The target is human protein Hikeshi (HIKESHI).

Target sequence: MFGCLVAGRLVQTAAQQVAEDKFVFDLPDYESINHVVVFMLGTIPFPEGMGGSVYFSYPDSNGMPVWQLLGFVTNGKPSAIFKISGLKSGEGSQHPFGAMNIVRTPSVAQIGISVELLDSMAQQTPVGNAAVSSVDSFTQFTQKMLDNFYNFASSFAVSQAQMTPSPSEMFIPANVVLKWYENFQRRLAQNPLFW

Starting binder: SPIQEEFEKLMERAEYYFEWAEKYYELGDKEWALLFFEFAARMFRKAAELAKKNNDPESYKEAIEYAEEAQKYAEEIQKELEK

Predicted complex (target, then binder):
């Protein structure tokens, strides 16, 4: 499962699954968004030889979706920051979502995650400058916050067999988000640079 | 030919990722650098496979040498990340 974070907004952890291998997050008021963070949520890795291609979609002046490849998340890079502020008038790219019946409103952009073979992902060309380096101080803090959340939440993951008769899915108890929030705030208050 | 066109596309893609990997490594972003060196190695190896099928040993040698270089950088970065 995946998560999506925009600064100043609640973390989204309930992607719309539009196909077995395709997941979508809605981004309302997308014109005010400069960066988006995409990360893996839970303990289930991508299958061997697979990863996630991350796309950004916005409606053009005619209401037609314009999809752009931002970059990737993989088992070796489970979270990433993408800059979208310069993409809102950019070029569309080849993408796997075009035939999907994806419900959205005209003012809402979307983040799409497509689970694909690494060999297929490597043949794609992301839009330039979308993949933000995590080494500047703000980006590092954001990346560390997400790594902290991922590791904390993953330690409480349970199989669907423990909660429902469908054992192939992983779940996180509802209170894990609150536990993480309280723990992270406490640590940050004690040391603003603990990250 | 379609095979030669695919070979050139794979080589161009691989070189693109190799350059991105170097850029991110110079910035100190080892996770992006590792990912892009691994993608470069994958594309160079696919290009080498096409060159072999097309009986082009010179292109095969070039693609394999670049794939091995990219893989070497990826392995070195992986070691750095495990420290």
């Amino acid at each position: 499962m995946f998560g999506c974070l925009v600064a100043g907004r609640l973390v989204q952890t309930a992607a719309q699954q539009v196909a077995e291998d395709k997941f979508v997050f809605d981004l309302p008021d997308y014109e005010s968004i400069n960066h988006v963070v995409v990360f893996m949520l839970g303990t289930i890795p991508f299958p061997e030889g697979m990863g996630g291609s991350v796309y950004f979609s916005y409606p053009d002046s005619n209401g037609m979706p314009v999809w752009q490849l931002l970059g990737f998340v993989t088992n070796g890079k489970p979270s990433a920051i993408f800059k979208i502020s310069g993409l809102k008038s950019g070029e569309g790219s080849q993408h796997p979502f075009g035939a999907m019946n994806i419900v959205r409103t005209p003012s809402v952009a979307q983040i799409g995650i497509s689970v694909e073979l690494l060999d297929s992902m490597a043949q794609q060309t992301p839009v330039g400058n979308a993949a933000v380096s995590s080494v500047d101080s703000f980006t590092q803090f954001t990346q560390k916050m997400l790594d902290n959340f991922y590791n904390f939440a993953s330690s409480f993951a349970v199989s669907q067999a423990q909660m429902t008769p469908s054992p192939s899915e992983m779940f996180i108890p509802a209170n894990v988000v609150l536990k993480w929030y309280e723990n992270f705030q406490r640590r940050l208050a004690q040391n603003p640079l603990f990250w | 030919s379609p095979i030669q066109e695919e070979f050139e596309k794979l080589m161009e893609r691989a070189e693109y990722y190799f350059e991105w990997a170097e850029k991110y490594y110079e910035l100190g972003d080892k996770e992006w650098a590792l990912l892009f060196f691994e993608f470069a190695a994958r594309m160079f190896r696919k290009a080498a496979e096409l060159a072999k099928k097309n009986n082009d040993p010179e292109s095969y040698k070039e693609a394999i040498e670049y794939a091995e270089e990219a893989q070497k950088y990826a392995e070195e970065i992986q070691k750095e990340l495990e420290k």

Every structure and every gain or loss in binding described here is a computational prediction, unconfirmed by measurement.

What happens when the binder's first helix takes two substitutions, tryptophan 20 to phenylalanine and leucine 27 to alanine?

Result: Predicted affinity is lower, and the starting binder remains the working design. Trp20 rests against the target's Pro126, whereas the smaller Phe20 finds no lasting partner. Ala27 only grazes target Val135, and binder Phe39 loses target Leu118. Lost packing is a plausible cause, though the two substitutions are not tested separately.

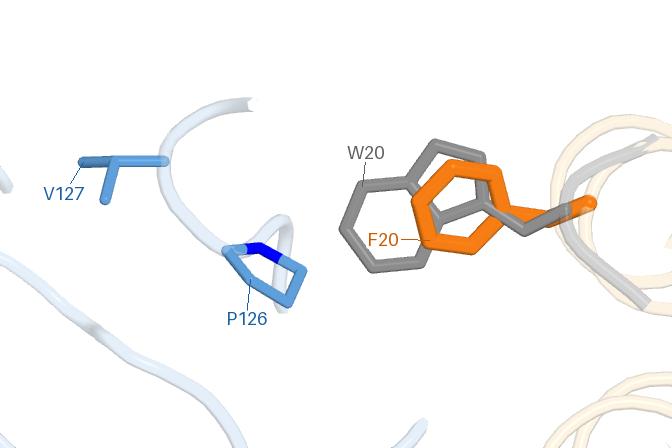
Tryptophan 20 to phenylalanine near target Pro126 and Val127, with the old side chain gray, the new one orange and target residues blue. Dashes in these pictures mark polar contacts in a single prediction; the text follows the consensus of the predictions, so the two can differ.

How does the binder fare with leucine 10 to tryptophan in the first helix, plus tryptophan 32 to tyrosine and methionine 43 to leucine in the second?

Result: This mutant is favored by the calculation and becomes the working design. Tyr32 keeps target Lys77 but gives up Ala80, Phe82, Ala131 and a hydrogen bond to the Val132 backbone. Instead it lies against target Phe72 and hydrogen-bonds to that residue's backbone, a double role suited to a ring bearing a hydroxyl. Trp10 still meets target Gln123, and Leu43 keeps Ala122 and Gln123. The new grip on Phe72 may help, but no single substitution can take the credit.

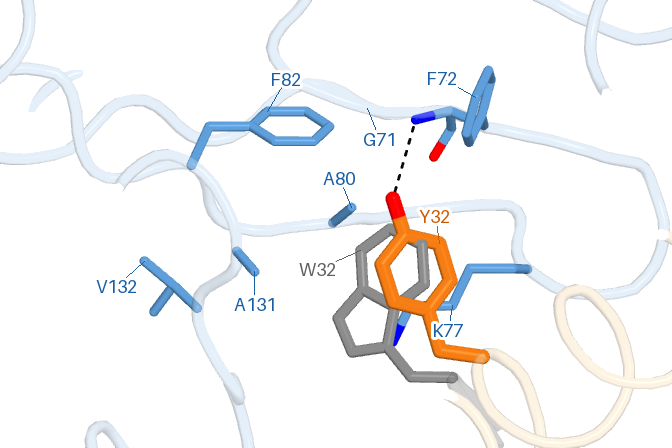
Tryptophan 32 to tyrosine, with target Phe72, Lys77, Ala80, Phe82 and Val132.

What about tryptophan 10 to leucine, tyrosine 16 to tryptophan and tyrosine 17 to histidine, all in the first helix?

Result: The mutant ranks far lower than the working design. Binder Tyr17 touches target Phe72, Ala122, Thr125 and Pro126, while the smaller His17 retains only its hydrogen bond to the Gln124 backbone. Leu10 loses target Gln123, and Trp16 preserves the contacts with Thr125 and Pro126. The thinner packing in this combination probably contributes.

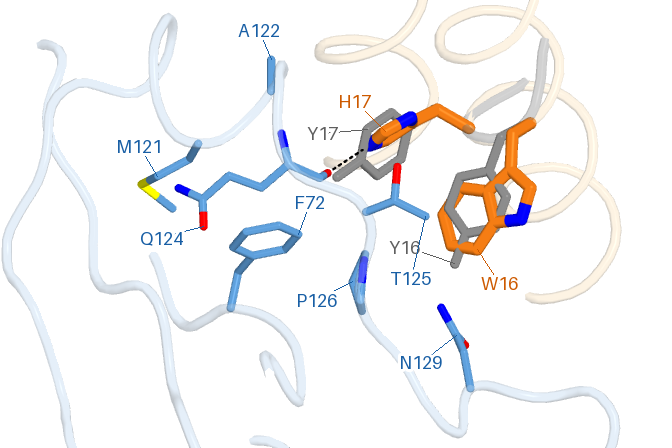
Tyrosine 17 to histidine and tyrosine 16 to tryptophan, with target Phe72, Gln124, Thr125 and Pro126.

Suppose tryptophan 10 to leucine comes with phenylalanine 36 to tyrosine and leucine 43 to isoleucine in the second helix?

Result: Predicted affinity is much lower. Tyr36 meets target Phe72 just as phenylalanine does, but both Leu10 and Ile43 lose target Gln123, with Ile43 holding only Ala122. These modest contact changes do not fully explain so large a drop.

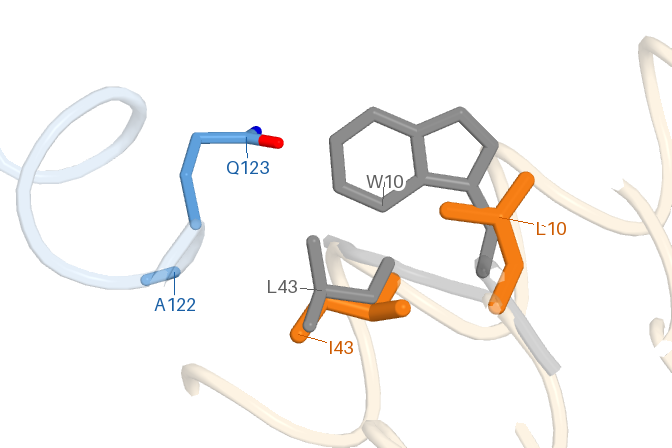
Leucine 43 to isoleucine and tryptophan 10 to leucine, with target Ala122 and Gln123.

What does pairing tryptophan 10 to leucine with tyrosine 16 to arginine do?

Result: The pair underperforms in silico. Arg16 reaches target Thr125 but not Pro126, Leu10 lets go of Gln123, and the binder's Arg13 and Tyr17 both stop packing against Thr125. Binder Trp20 does pick up Pro126. A flexible, charged chain may cover this target loop less well than an aromatic ring.

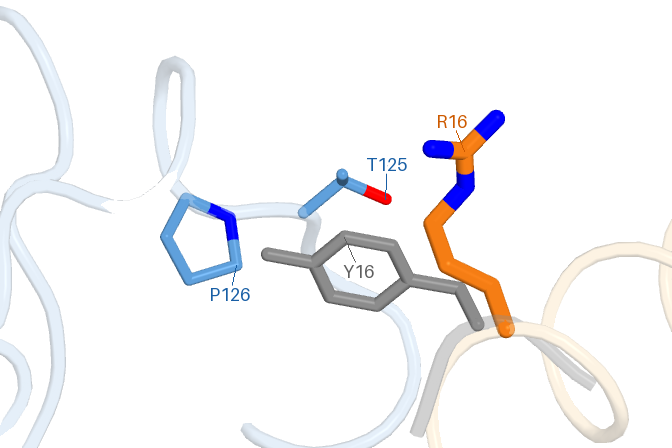
Tyrosine 16 to arginine, with target Thr125 and Pro126.

And tryptophan 10 to leucine with tyrosine 17 to glutamine?

Result: This mutant is strongly disfavored by the calculation. The binder cannot be placed reliably on the target, so there are no new contacts to interpret. Removing a ring that touches four target residues is a reasonable suspect.

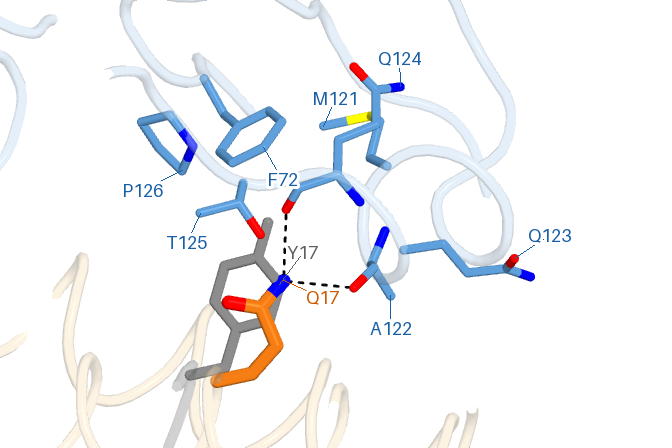
Tyrosine 17 to glutamine, with target Phe72 and Met121 through Pro126.

What if tryptophan 10 to leucine is paired with tyrosine 17 to asparagine?

Result: The change is computed to be unfavorable. Asn17 hydrogen-bonds to the backbone of target Ala122 in place of Gln124 and supplies none of tyrosine's packing, while Leu10 only brushes Gln123. One hydrogen bond seems a poor replacement for the ring, although the penalty is smaller than with glutamine.

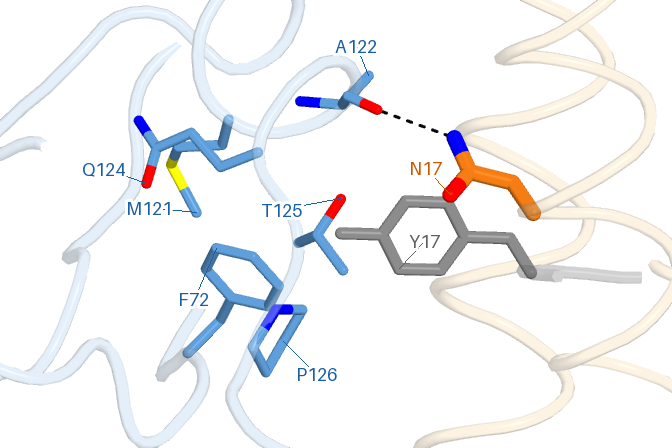
Tyrosine 17 to asparagine, with target Phe72, Ala122, Gln124 and Pro126.

How do tryptophan 10 to leucine, tyrosine 16 to tryptophan and leucine 43 to valine behave together?

Result: The mutant outperforms the working design in silico, and all three substitutions carry forward. Trp16 offers a broader ring to the same target residues, Thr125 and Pro126. Val43 keeps target Ala122 but leaves Gln123, which Leu10 hardly reaches, and the binder's Arg13 and Lys46 gain hydrogen bonds to Gln123. Smaller neighbors may give these polar side chains room, though that effect cannot be separated from Trp16's.

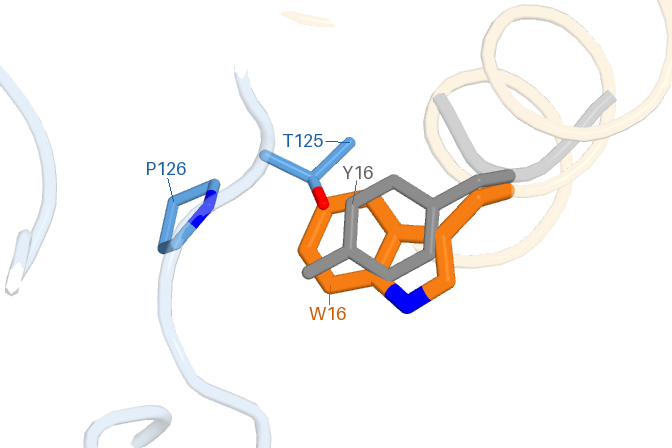
Tyrosine 16 to tryptophan, with target Thr125 and Pro126.

What is the effect of leucine 35 to tyrosine alone, in the second helix?

Result: Predicted affinity falls sharply. Leu35 nestles against target Phe72 and Thr74, and with tyrosine there the model finds no dependable binding arrangement. The longer, rigid side chain probably does not fit this spot.

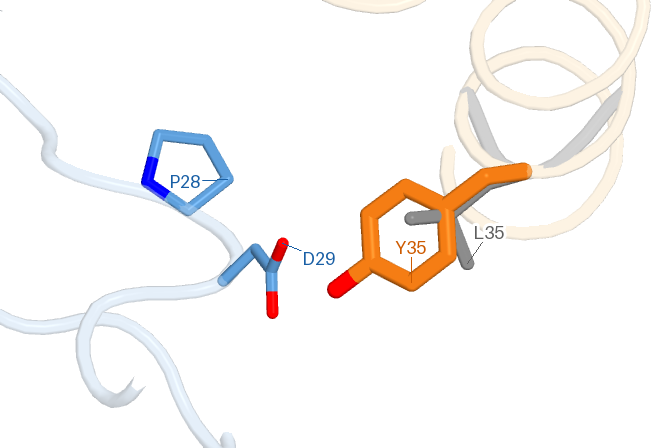
Leucine 35 to tyrosine, with the old binder laid onto the new pose and target Pro28 and Asp29 drawn.

How about lysine 23 to arginine, in the first helix?

Result: It ranks about level, and the working design stays. Neither side chain holds a stable contact with the target, and the positive charge is conserved. Elsewhere, binder Leu27 gains target Ser134 while some packing against Gly76, Gln123 and Thr125 is lost, with little apparent net effect.

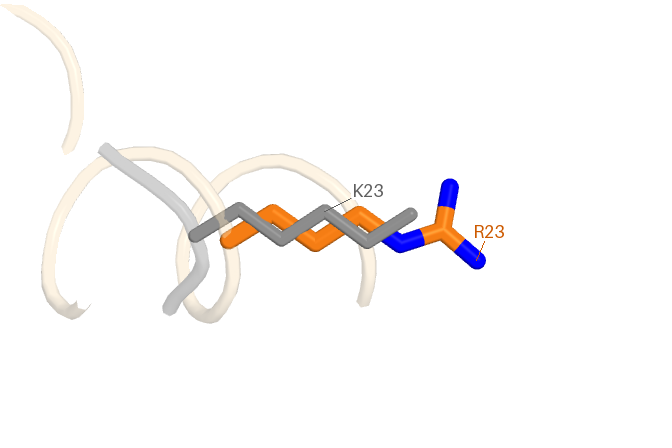
Lysine 23 to arginine, with no target residue near enough to draw.

What happens if tyrosine 17 to histidine accompanies lysine 23 to arginine?

Result: Predicted affinity is essentially unchanged, and neither substitution is kept. His17 loses target Phe72 and Pro126 but still touches Thr125 and hydrogen-bonds to the backbones of both Ala122 and Gln124. Arg23 skims target Val135, and binder Tyr24 gains contacts with Ala131 and Val132. These gains may offset the lost packing. The earlier His17 mutant differs only in having Leu43 and Lys23, so histidine's cost appears to depend on its surroundings.

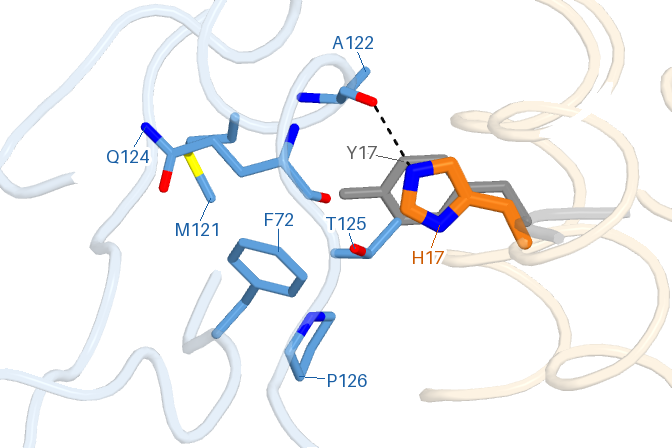
Tyrosine 17 to histidine, with target Phe72, Ala122, Gln124 and Thr125.

What comes of tryptophan 16 to tyrosine, combined with glutamate 31 to serine and phenylalanine 36 to tyrosine in the second helix?

Result: The combination is computed to be highly unfavorable. Tyr16 loses target Pro126, Ser31 keeps Lys77 but loses Gly76, and Tyr36 leaves Phe72 for a faint touch on Pro126. Binder Tyr17 also loses Phe72 and Thr125. Packing weakens at several sites at once, so the blame cannot be assigned to one substitution.

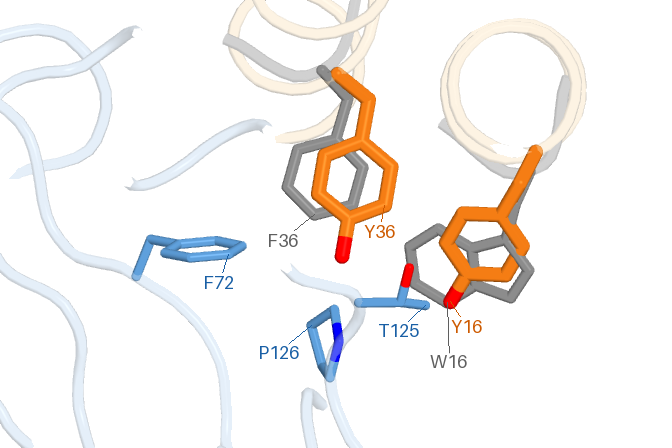
Tryptophan 16 to tyrosine and phenylalanine 36 to tyrosine, with target Phe72, Thr125 and Pro126.

Where does a mutant land with leucine 27 to tryptophan in the first helix, plus phenylalanine 36 to tyrosine and lysine 46 to arginine in the second?

Result: It ranks higher and becomes the working design. Leu27 has no regular target partner, but the larger Trp27 reaches Val132 and Ser133. Tyr36 stays on target Phe72, Arg46 touches Gln123 without lysine's hydrogen bond, and binder Tyr32 adds Ala80. The extra surface covered by Trp27 is a likely contributor, though it is not tested alone.

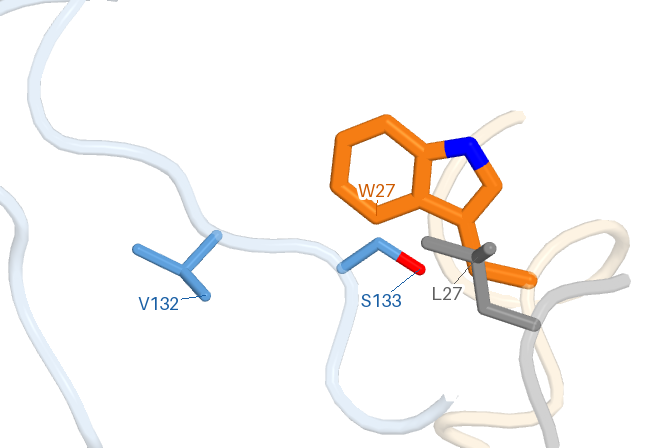
Leucine 27 to tryptophan, with target Val132 and Ser133.

What does leucine 35 to glutamine do by itself?

Result: The mutant underperforms by a wide margin in silico and is dropped. Where leucine sits against target Phe72 and Thr74, glutamine yields no trustworthy model of the complex. Its polar amide is probably ill suited to that largely nonpolar contact. Together with the tyrosine mutant, this suggests that both shape and hydrophobicity matter here.

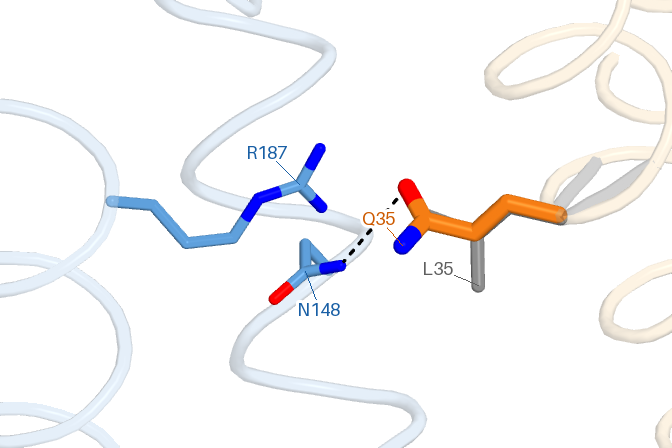
Leucine 35 to glutamine, with the old binder laid onto the new pose and target Asn148 and Arg187 drawn.

The best design overall differs from the start by Trp16, Trp27, Tyr32, Tyr36, Val43 and Arg46. It ranks far above the starting binder, and its interface is predicted with confidence.

Final binder: SPIQEEFEKLMERAEWYFEWAEKYYEWGDKEYALLYFEFAARVFRRAAELAKKNNDPESYKEAIEYAEEAQKYAEEIQKELEK

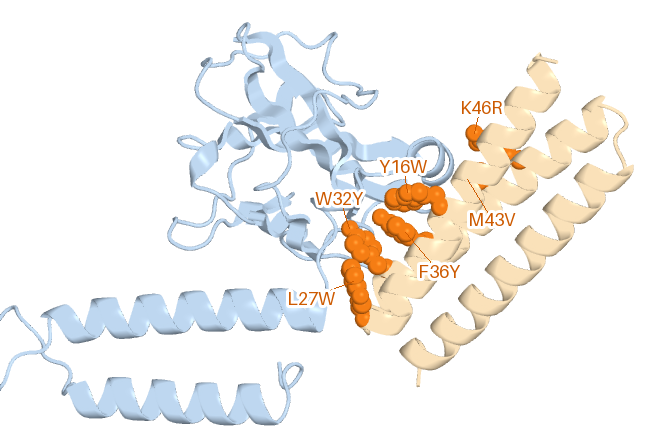
The final complex, with the target pale blue, the binder pale orange and side chains that differ from the start as orange spheres.

Against Hikeshi, the predictions favor aromatic side chains along the binder's first helix: tryptophan at 16 over target Thr125 and Pro126, tyrosine at 17 bridging Phe72 and that loop, and tryptophans at 20 and 27 along the stretch from Gly128 to Ser133. In the second helix, they favor surrounding target Phe72 with a hydrogen-bonding Tyr32, a compact hydrophobic Leu35, and rings at 36 and 39, while a small Val43 meets target Ala122. Charged binder residues complete the modelled interface, with Asp29 pairing with target Lys77, Arg42 with Asp119, and Arg13 and Arg46 contacting Gln123.

The predictions argue most directly against tyrosine or glutamine at binder position 35. Mutants with several substitutions also caution against glutamine or asparagine at 17, arginine at 16 and a smaller ring at 20, while histidine at 17 and tyrosine at 36 appear acceptable only in some combinations.